# Fitting a helical minibinder to a Prevotella HU domain

This site posed a mixed chemical problem: a stretch of hydrophobic helix surface, bordered by acidic side chains and by loops with exposed backbone. A binder had to cover the greasy surface while accommodating polar groups that are costly to strip of water. The target was an HU domain-containing protein from unclassified Prevotella, and the binder was a three-helix protein of 78 residues.

Target sequence: MKYTLVMRGNPRYPERSKKAYACAQYEKTLSVDELIDHIVSHGSSFRKGDYKAIISTLAEAMAEMMAEGYKIDLAEMGKFYPTLDCNGADTMAEFNPDKHIKSVKVNWEPGDDFKNLKDKITFREDLTRRLQKDALKADMEKWDK

Starting binder: DKFEEIREFFKEELERFKKTSKNKKKVKKFERLFKKFEKNFDKYEKDEKKGKGTALKKLKLIEALAAVLAFMILVPAN

Predicted structure:
């Protein structure tokens, strides 16, 4: 995984505590078709079209079941469940879902295969940001002369 | 029926996996997941034919479907 470095301070003490932090740099967003191509390259015998149809069917069914108040256990993929984002009512008797429930959030509790990714990653710096910063600094020093 | 098409696809992929995989533990796991999916599919279809489809049986079918799909995505054949 590529990362870039950025200096960030504590907003309370910006000059005293700047530190370097890593930002993830993504290669791309894979389509379903591109992901299936990767799976097939590992010796899988799966047909692309069937995967896309299955994923679409699963997504539709998951949304329907969560709207009915179910949590969904997708095994190795993890769990999906809705939660409510609410304003408070002064009393329980005054609670009105149309008024007080602002939105429903869909949450994902990742399965075990998505845990400990750090141990599975080879990190490497994308030097683009640092090289641009060093070039600007060199230009400023030249200009000061 | 979308679920019937998915069942046939999983069955075909299981049979192919049994012929090509050297890992008996992976084959047994795939067979177990597929059998659970078929059991829940049969229960769901029985209720749909009677017009009594229940949300819980559909949920169990969806969860069993997702378990087979996750195995196929996350577990390499070799």
């Amino acid at each position: 995984m590529k990362y870039t470095l950025v200096m960030r301070g504590n907003p309370r003490y910006p000059e005293r505590s700047k530190k370097a932090y890593a930002c993830a740099q993504y290669e791309k967003t894979l389509s379903v078709d591109e992901l299936i191509d990767h799976i097939v390259s590992h010796g899988s015998s799966f047909r692309k079209g069937d995967y896309k149809a299955i994923i679409s069917t699963l997504a539709e069914a998951m949304a329907e079941m969560m709207a009915e108040g179910y949590k969904i256990d997708l095994a190795e993929m993890g769990k999906f469940y809705p939660t409510l984002d609410c304003n408070g009512a002064d009393t329980m008797a005054e609670f009105n879902p149309d008024k007080h429930i602002k939105s429903v959030k869909v949450n994902w509790e990742p399965g075990d295969d998505f845990k400990n990714l750090k141990d599975k990653i080879t990190f490497r710096e994308d030097l683009t940001r640092r090289l641009q910063k060093d070039a600007l600094k060199a230009d400023m020093e030249k200009w000061d002369k | 029926d979308k679920f019937e098409e998915i069942r046939e696809f999983f069955k075909e992929e299981l049979e192919r996996f049994k012929k090509t995989s050297k890992n008996k533990k992976k084959v047994k796991k795939f067979e177990r997941l597929f059998k659970k999916f078929e059991k829940n599919f049969d229960k769901y279809e029985k209720d749909e034919k009677k017009g009594k489809g229940t949300a819980l049986k559909k949920l169990k079918l969806i969860e069993a479907l997702a378990a087979v799909l996750a195995f196929m995505i996350l577990v390499p054949a070799n």

None of these binders was made or assayed; all structures and binding outcomes were computed. Each candidate was built from the running best, initially the starting binder, and compared with it. Edits always name binder residues.

## F9M/L69V

Binder F9, in helix 1, lay against target F46, R47, D50 and I54, while binder L69, in helix 3, touched target Y51 and I54. Predicted binding placed F9M/L69V below the running best, and it was dropped. No reliable pose emerged. Valine's shorter reach may have loosened the packing of helix 3, but the effects of the two edits could not be separated.

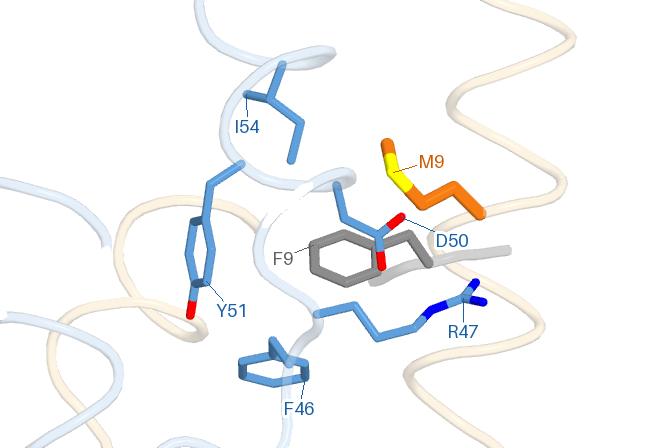
F9M, with the old side chain in gray, the new one in orange, and target F46, R47, D50, Y51 and I54 in blue. Throughout, dashed lines are the polar contacts of just the one model drawn; the description keeps to bonds found in a majority of the models.

## A77S

Binder A77, in the loop after helix 3, only grazed target G43. Under A77S, the modelled interface became neither clearly stronger nor weaker, so alanine stayed. Serine formed a hydrogen bond to the backbone of target G43, which perhaps merely replaced bonds to water.

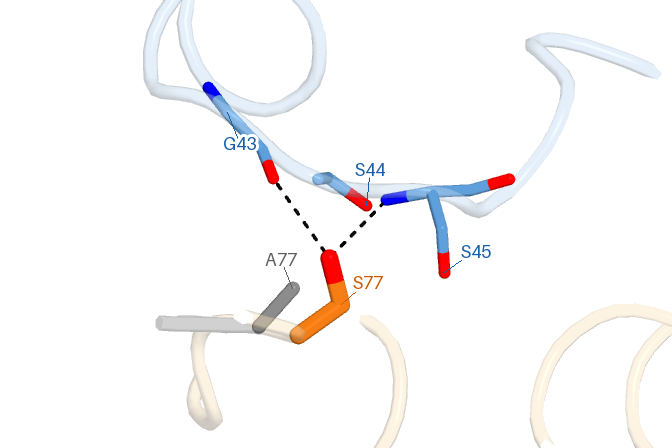
A77S beside target G43, S44 and S45.

## E63Y

Binder E63, in helix 3, rested against target D73 and hydrogen-bonded to its backbone. Here E63Y sharply lowered predicted binding and was discarded. The candidate could not be placed with confidence. A bulky phenol probably could not reproduce the carboxylate's bond to that target strand.

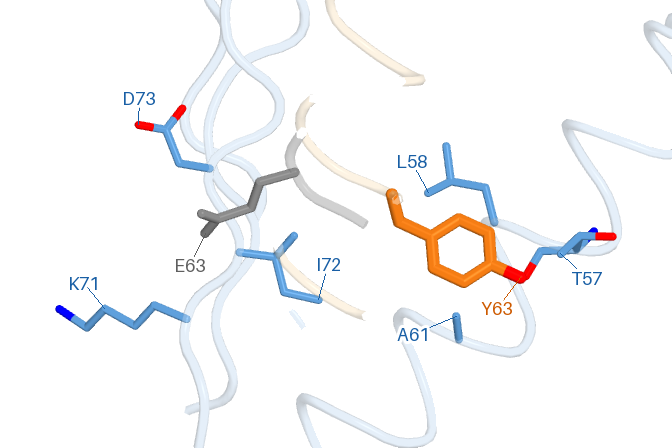
E63Y overlaid on the earlier pose, with target T57, L58, A61, K71, I72 and D73.

## L65I

Binder L65, in helix 3, contacted target L58. For the L65I variant, the computed affinity declined, and leucine was retained. The bound arrangement was uncertain. Because the two residues are isomers, shape was the likely issue: isoleucine branches nearer the backbone and suits a helix less well.

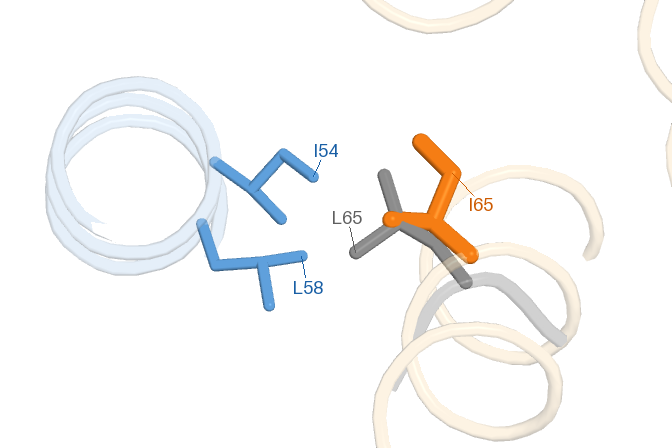
L65I near target I54 and L58.

## E63H/A66I/A77Q

Binder E63 bonded to the backbone of target D73, binder A66 in helix 3 nestled against target L58 and L74, and binder A77 brushed target G43. The E63H/A66I/A77Q variant was predicted to bind far less strongly and was set aside. It had no dependable pose. Losing the glutamate or crowding the alanine's space could each have contributed.

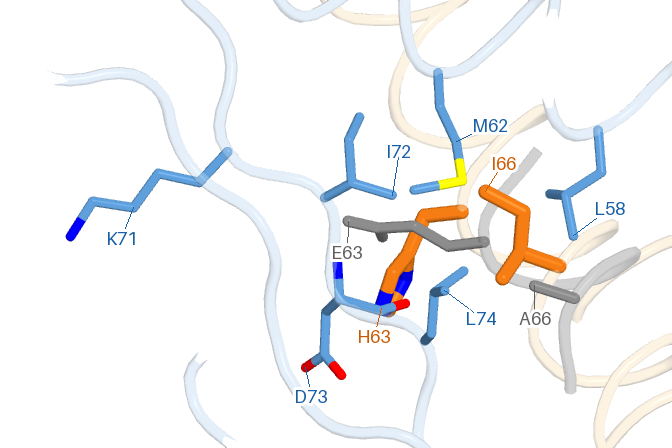
A66I and E63H among target L58, M62, K71, I72, D73 and L74.

## L74K

Binder L74, at the end of helix 3, leaned on target E76. Benchmarked against the running best, L74K ranked far higher for predicted binding and was carried forward.

Lysine formed a salt bridge with target E76, plausibly a better match than a hydrocarbon beside a carboxylate. Contacts also shifted in helix 1: binder K2, F3 and I6 gained packing against target E60, A61 and A53, respectively, while binder E12 lost its salt bridge to target R47. The benefit may therefore have extended beyond the new charge pair.

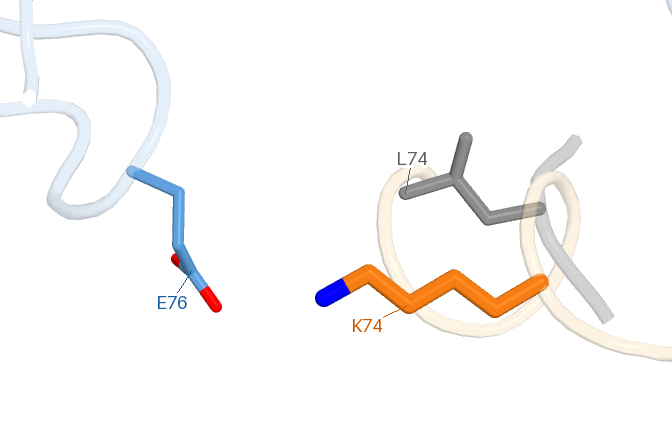
L74K beside target E76, with the old binder overlaid on the new pose.

## K2L/F3Y

Early in helix 1, binder K2 made a salt bridge with target E60, hydrogen-bonded to S56 and touched T57. Binder F3 covered target T57 and A61. The calculation placed K2L/F3Y far below the running best, which stood. Leucine only skimmed target T57, and tyrosine kept T57 but lost A61. Losing lysine's polar bonds was a likely cause, although neither edit was tried alone.

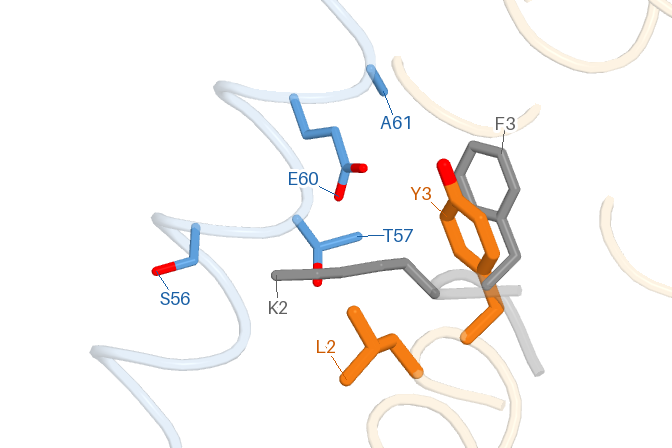
K2L and F3Y with target S56, T57, E60 and A61.

## I62F

Binder I62, in helix 3, sat among target A61, M62, M65 and I72. Under I62F, the interface was predicted to become much weaker, and the edit was rejected. No convincing pose remained. Phenylalanine is also hydrophobic, so its large, rigid ring probably did not fit this hollow.

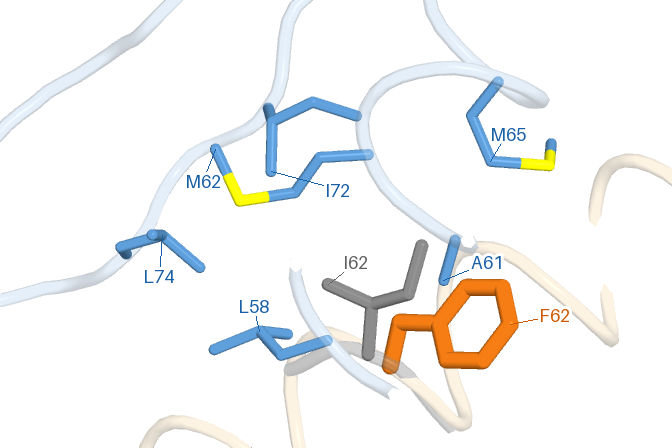
I62F among target L58, A61, M62, M65, I72 and L74.

## I6L/I62Q/A77N

Binder I6, in helix 1, touched target A53, binder I62 occupied the same hollow, and binder A77 now lay against target G43 and S44. Here I6L/I62Q/A77N greatly lowered expected binding and was not kept. Its contacts could not be assigned. Burying glutamine's amide among nonpolar groups was a plausible penalty, though the other edits may have shared the blame.

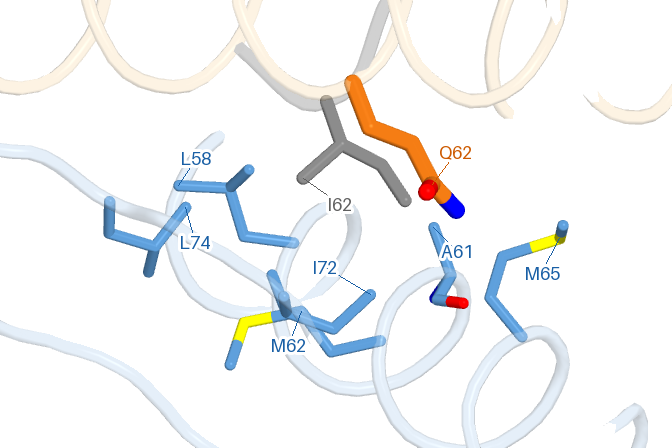
I62Q overlaid on the earlier pose, with target L58, A61, M62, M65, I72 and L74.

## F10A/A70Q

Binder F10, in helix 1, contacted target D50 and I54, whereas binder A70, in helix 3, had no consistent partner in the running best. For the F10A/A70Q variant, the predicted affinity improved, making it the new running best.

Binder A10 made no lasting contact, but binder Q70 reached target M77. Binder L65, A66 and I73 picked up target T57, L58 and Y51, respectively, while binder I62 lost target M62 and M65. Removing bulk in one place and adding reach in another may have reseated helix 3, but neither edit could be credited alone.

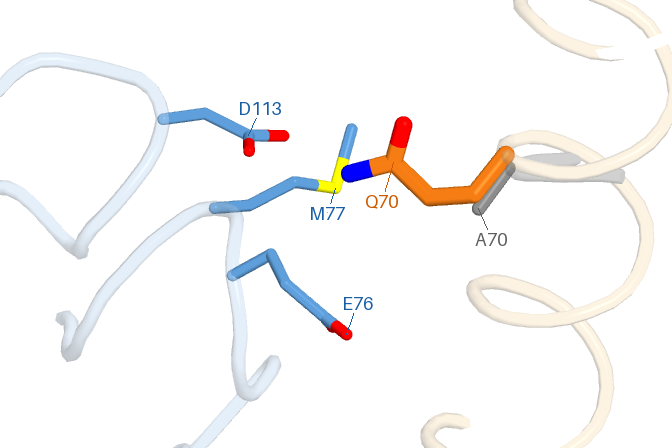
A70Q with target E76, M77 and D113.

## I6Q/F30I

Binder I6 now rested on target I54 and T57, and binder F30, in helix 2, met target F46. The I6Q/F30I variant was expected to bind less strongly and was dropped. Glutamine touched target A53, I54 and T57 and hydrogen-bonded to T57, but binder I30 had no stable contact, and binder F71 also lost target F46. Reduced aromatic packing may have outweighed the added bond.

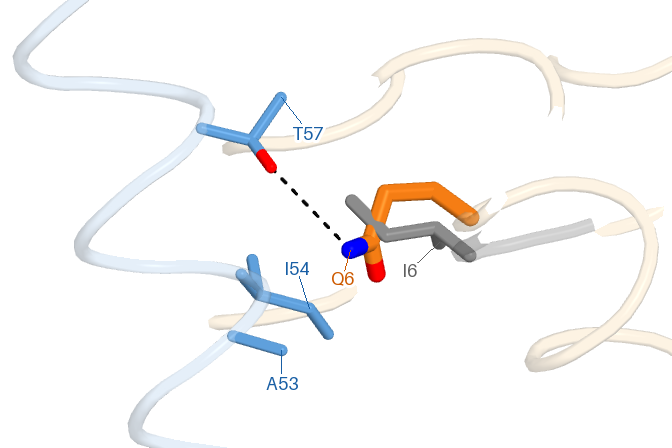
I6Q beside target A53, I54 and T57.

## F17R/V68Q/K74L

Binder F17, in helix 1, covered target S45 and F46. In helix 3, binder V68 had no regular target partner, and binder K74 now paired with target D113. Against the running best, F17R/V68Q/K74L ranked far lower for modelled binding and was discarded. Its pose was unresolved. Reversing the earlier lysine edit probably hurt, and losing a ring beside target F46 may have added to the cost.

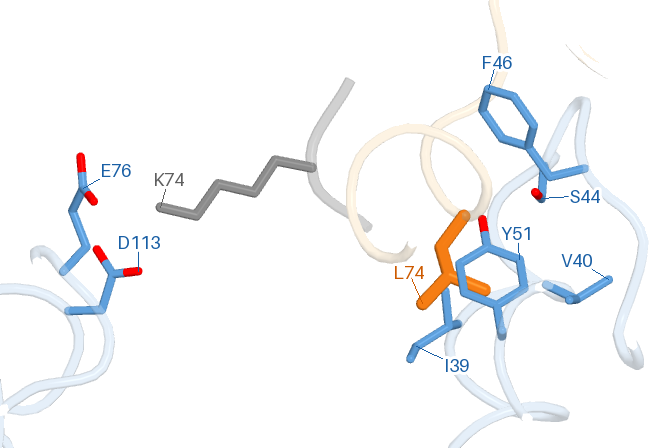
K74L overlaid on the earlier pose, with target residues including F46, Y51, E76 and D113.

## E12L/F71I/I73R

Binder E12, in helix 1, had regained its salt bridge to target R47. In helix 3, binder F71 touched target F46, and binder I73 met target I39 and Y51. Computed binding put E12L/F71I/I73R far below the running best, which was unchanged. No trustworthy pose was found. A lost charge pair, a lost ring and a charge at a hydrophobic contact were all possible causes.

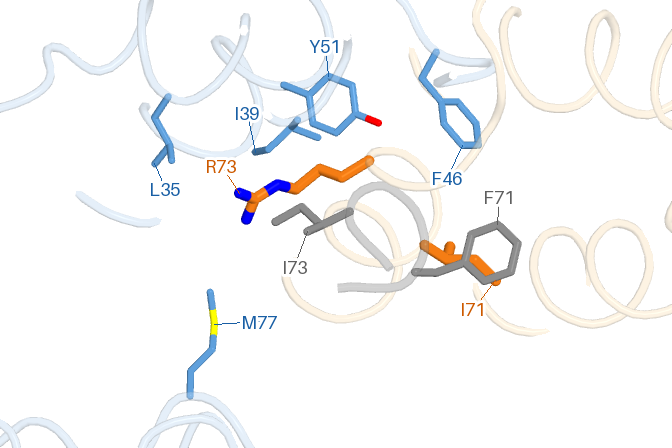
I73R and F71I overlaid on the earlier pose, with target L35, I39, F46, Y51 and M77.

## L65M

Binder L65 by now contacted target I54, T57 and L58. Under L65M, the modelled interface became weaker, so leucine stayed. Methionine kept target T57 and L58 but lost I54. Together with L65I, this suggested that leucine's particular shape mattered beyond its hydrophobicity.

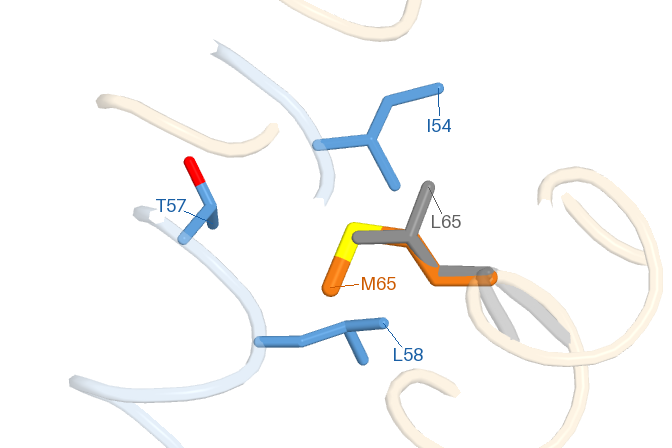
L65M with target I54, T57 and L58.

## Q70M

Binder Q70 lay against target M77. Here Q70M kept predicted binding about steady, and glutamine remained. Methionine contacted target E76 instead. The tie suggested that the amide was not essential and that a side chain of similar length could serve.

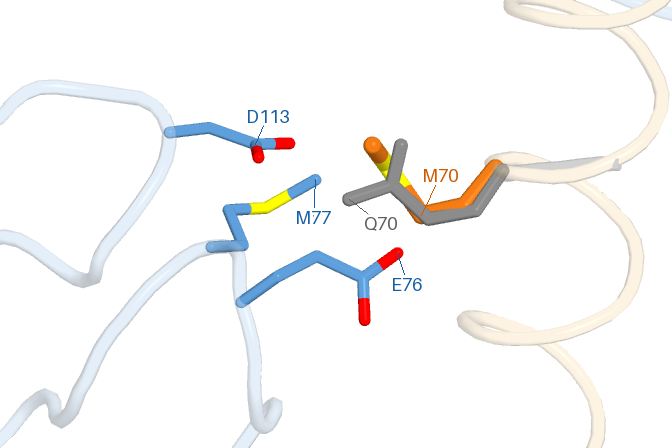
Q70M near target E76, M77 and D113.

## F9I/A55N/I73M

Binder F9 touched target D50, A53 and I54. Toward opposite ends of helix 3, binder A55 met target Y70, and binder I73 met target I39 and Y51. For the F9I/A55N/I73M variant, the computed affinity improved, and all three edits were adopted.

Binder N55 lay against target M65 and Y70 and hydrogen-bonded to target E68 and Y70. Binder I9 kept only target D50, and binder M73 preserved the isoleucine's partners. Binder E13 also exchanged a salt bridge with target R47 for a bond to its backbone. Asparagine's new bonds offered a plausible explanation, but no candidate isolated them.

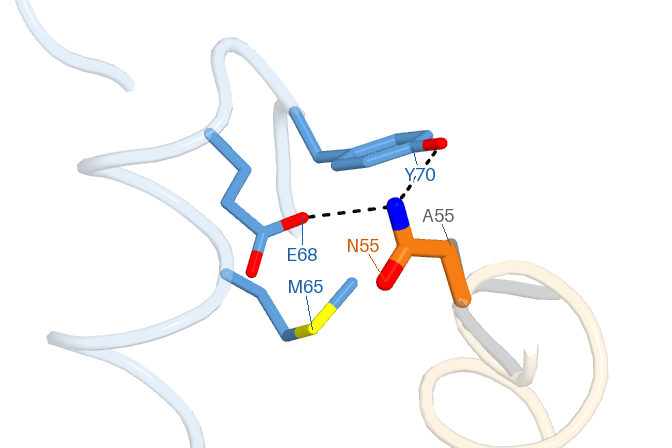
A55N with target M65, E68 and Y70.

## K2L/M72Y

Binder K2, in helix 1, held a salt bridge with target E60. Binder M72, in helix 3, lay against target F46, Y51 and I54, and its backbone hydrogen-bonded to target Y51. The K2L/M72Y variant was predicted to bind far less strongly, and neither edit was kept. Its placement on the target was uncertain. Leucine could not maintain the charge pair, and a rigid tyrosine may have fitted poorly where flexible methionine had sat. Both candidates containing K2L fared badly, but each carried a second edit, so the cause remained open.

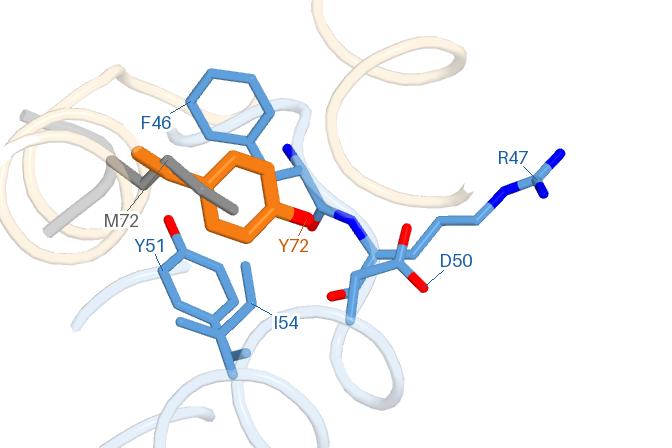
M72Y overlaid on the earlier pose, with target F46, R47, D50, Y51 and I54.

## The final design

The overall best carried F9I/F10A/A55N/A70Q/I73M/L74K. Its predicted binding was far better than that of the starting binder, and its interface was modelled with confidence.

Final binder: DKFEEIREIAKEELERFKKTSKNKKKVKKFERLFKKFEKNFDKYEKDEKKGKGTNLKKLKLIEALAAVLQFMMKVPAN

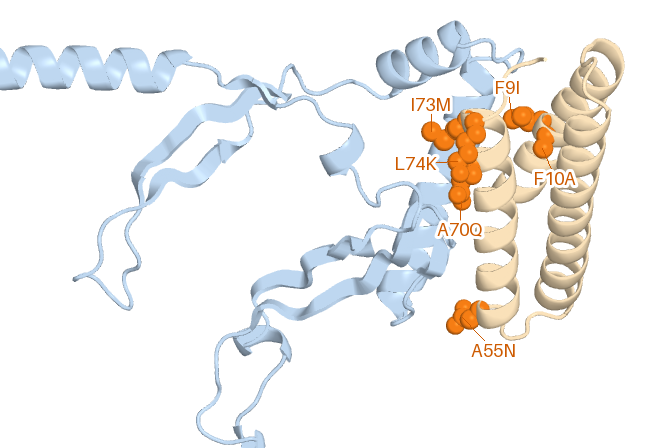
The final complex, with the target in pale blue, the binder in pale orange and side chains changed from the start as orange spheres.

## What this target wanted from a binder

The predictions favored a closely fitted hydrophobic face on helix 3. Single edits supported isoleucine at binder position 62, against target A61 and M65, and leucine at 65, against target I54 and L58. Binder A66, L69, M72 and M73 extended that face, while binder F17 and F30 supplied rings around target F46, though none of these was tested alone.

Around this core, the predictions favored complementary polar groups. The clearest cases were lysine at binder position 74, near target E76 or D113, and glutamate over tyrosine at 63. Combined edits gave more tentative support to binder K2 opposite target E60, binder N55 beside target E68 and Y70, and a long side chain at binder position 70.

The predictions argued against an aromatic ring at binder position 62 or a reshaped side chain at 65. Less directly, they discouraged putting polar or charged groups into the hydrophobic face and stripping the rings from around target F46. An added hydrogen bond did not by itself ensure better predicted binding.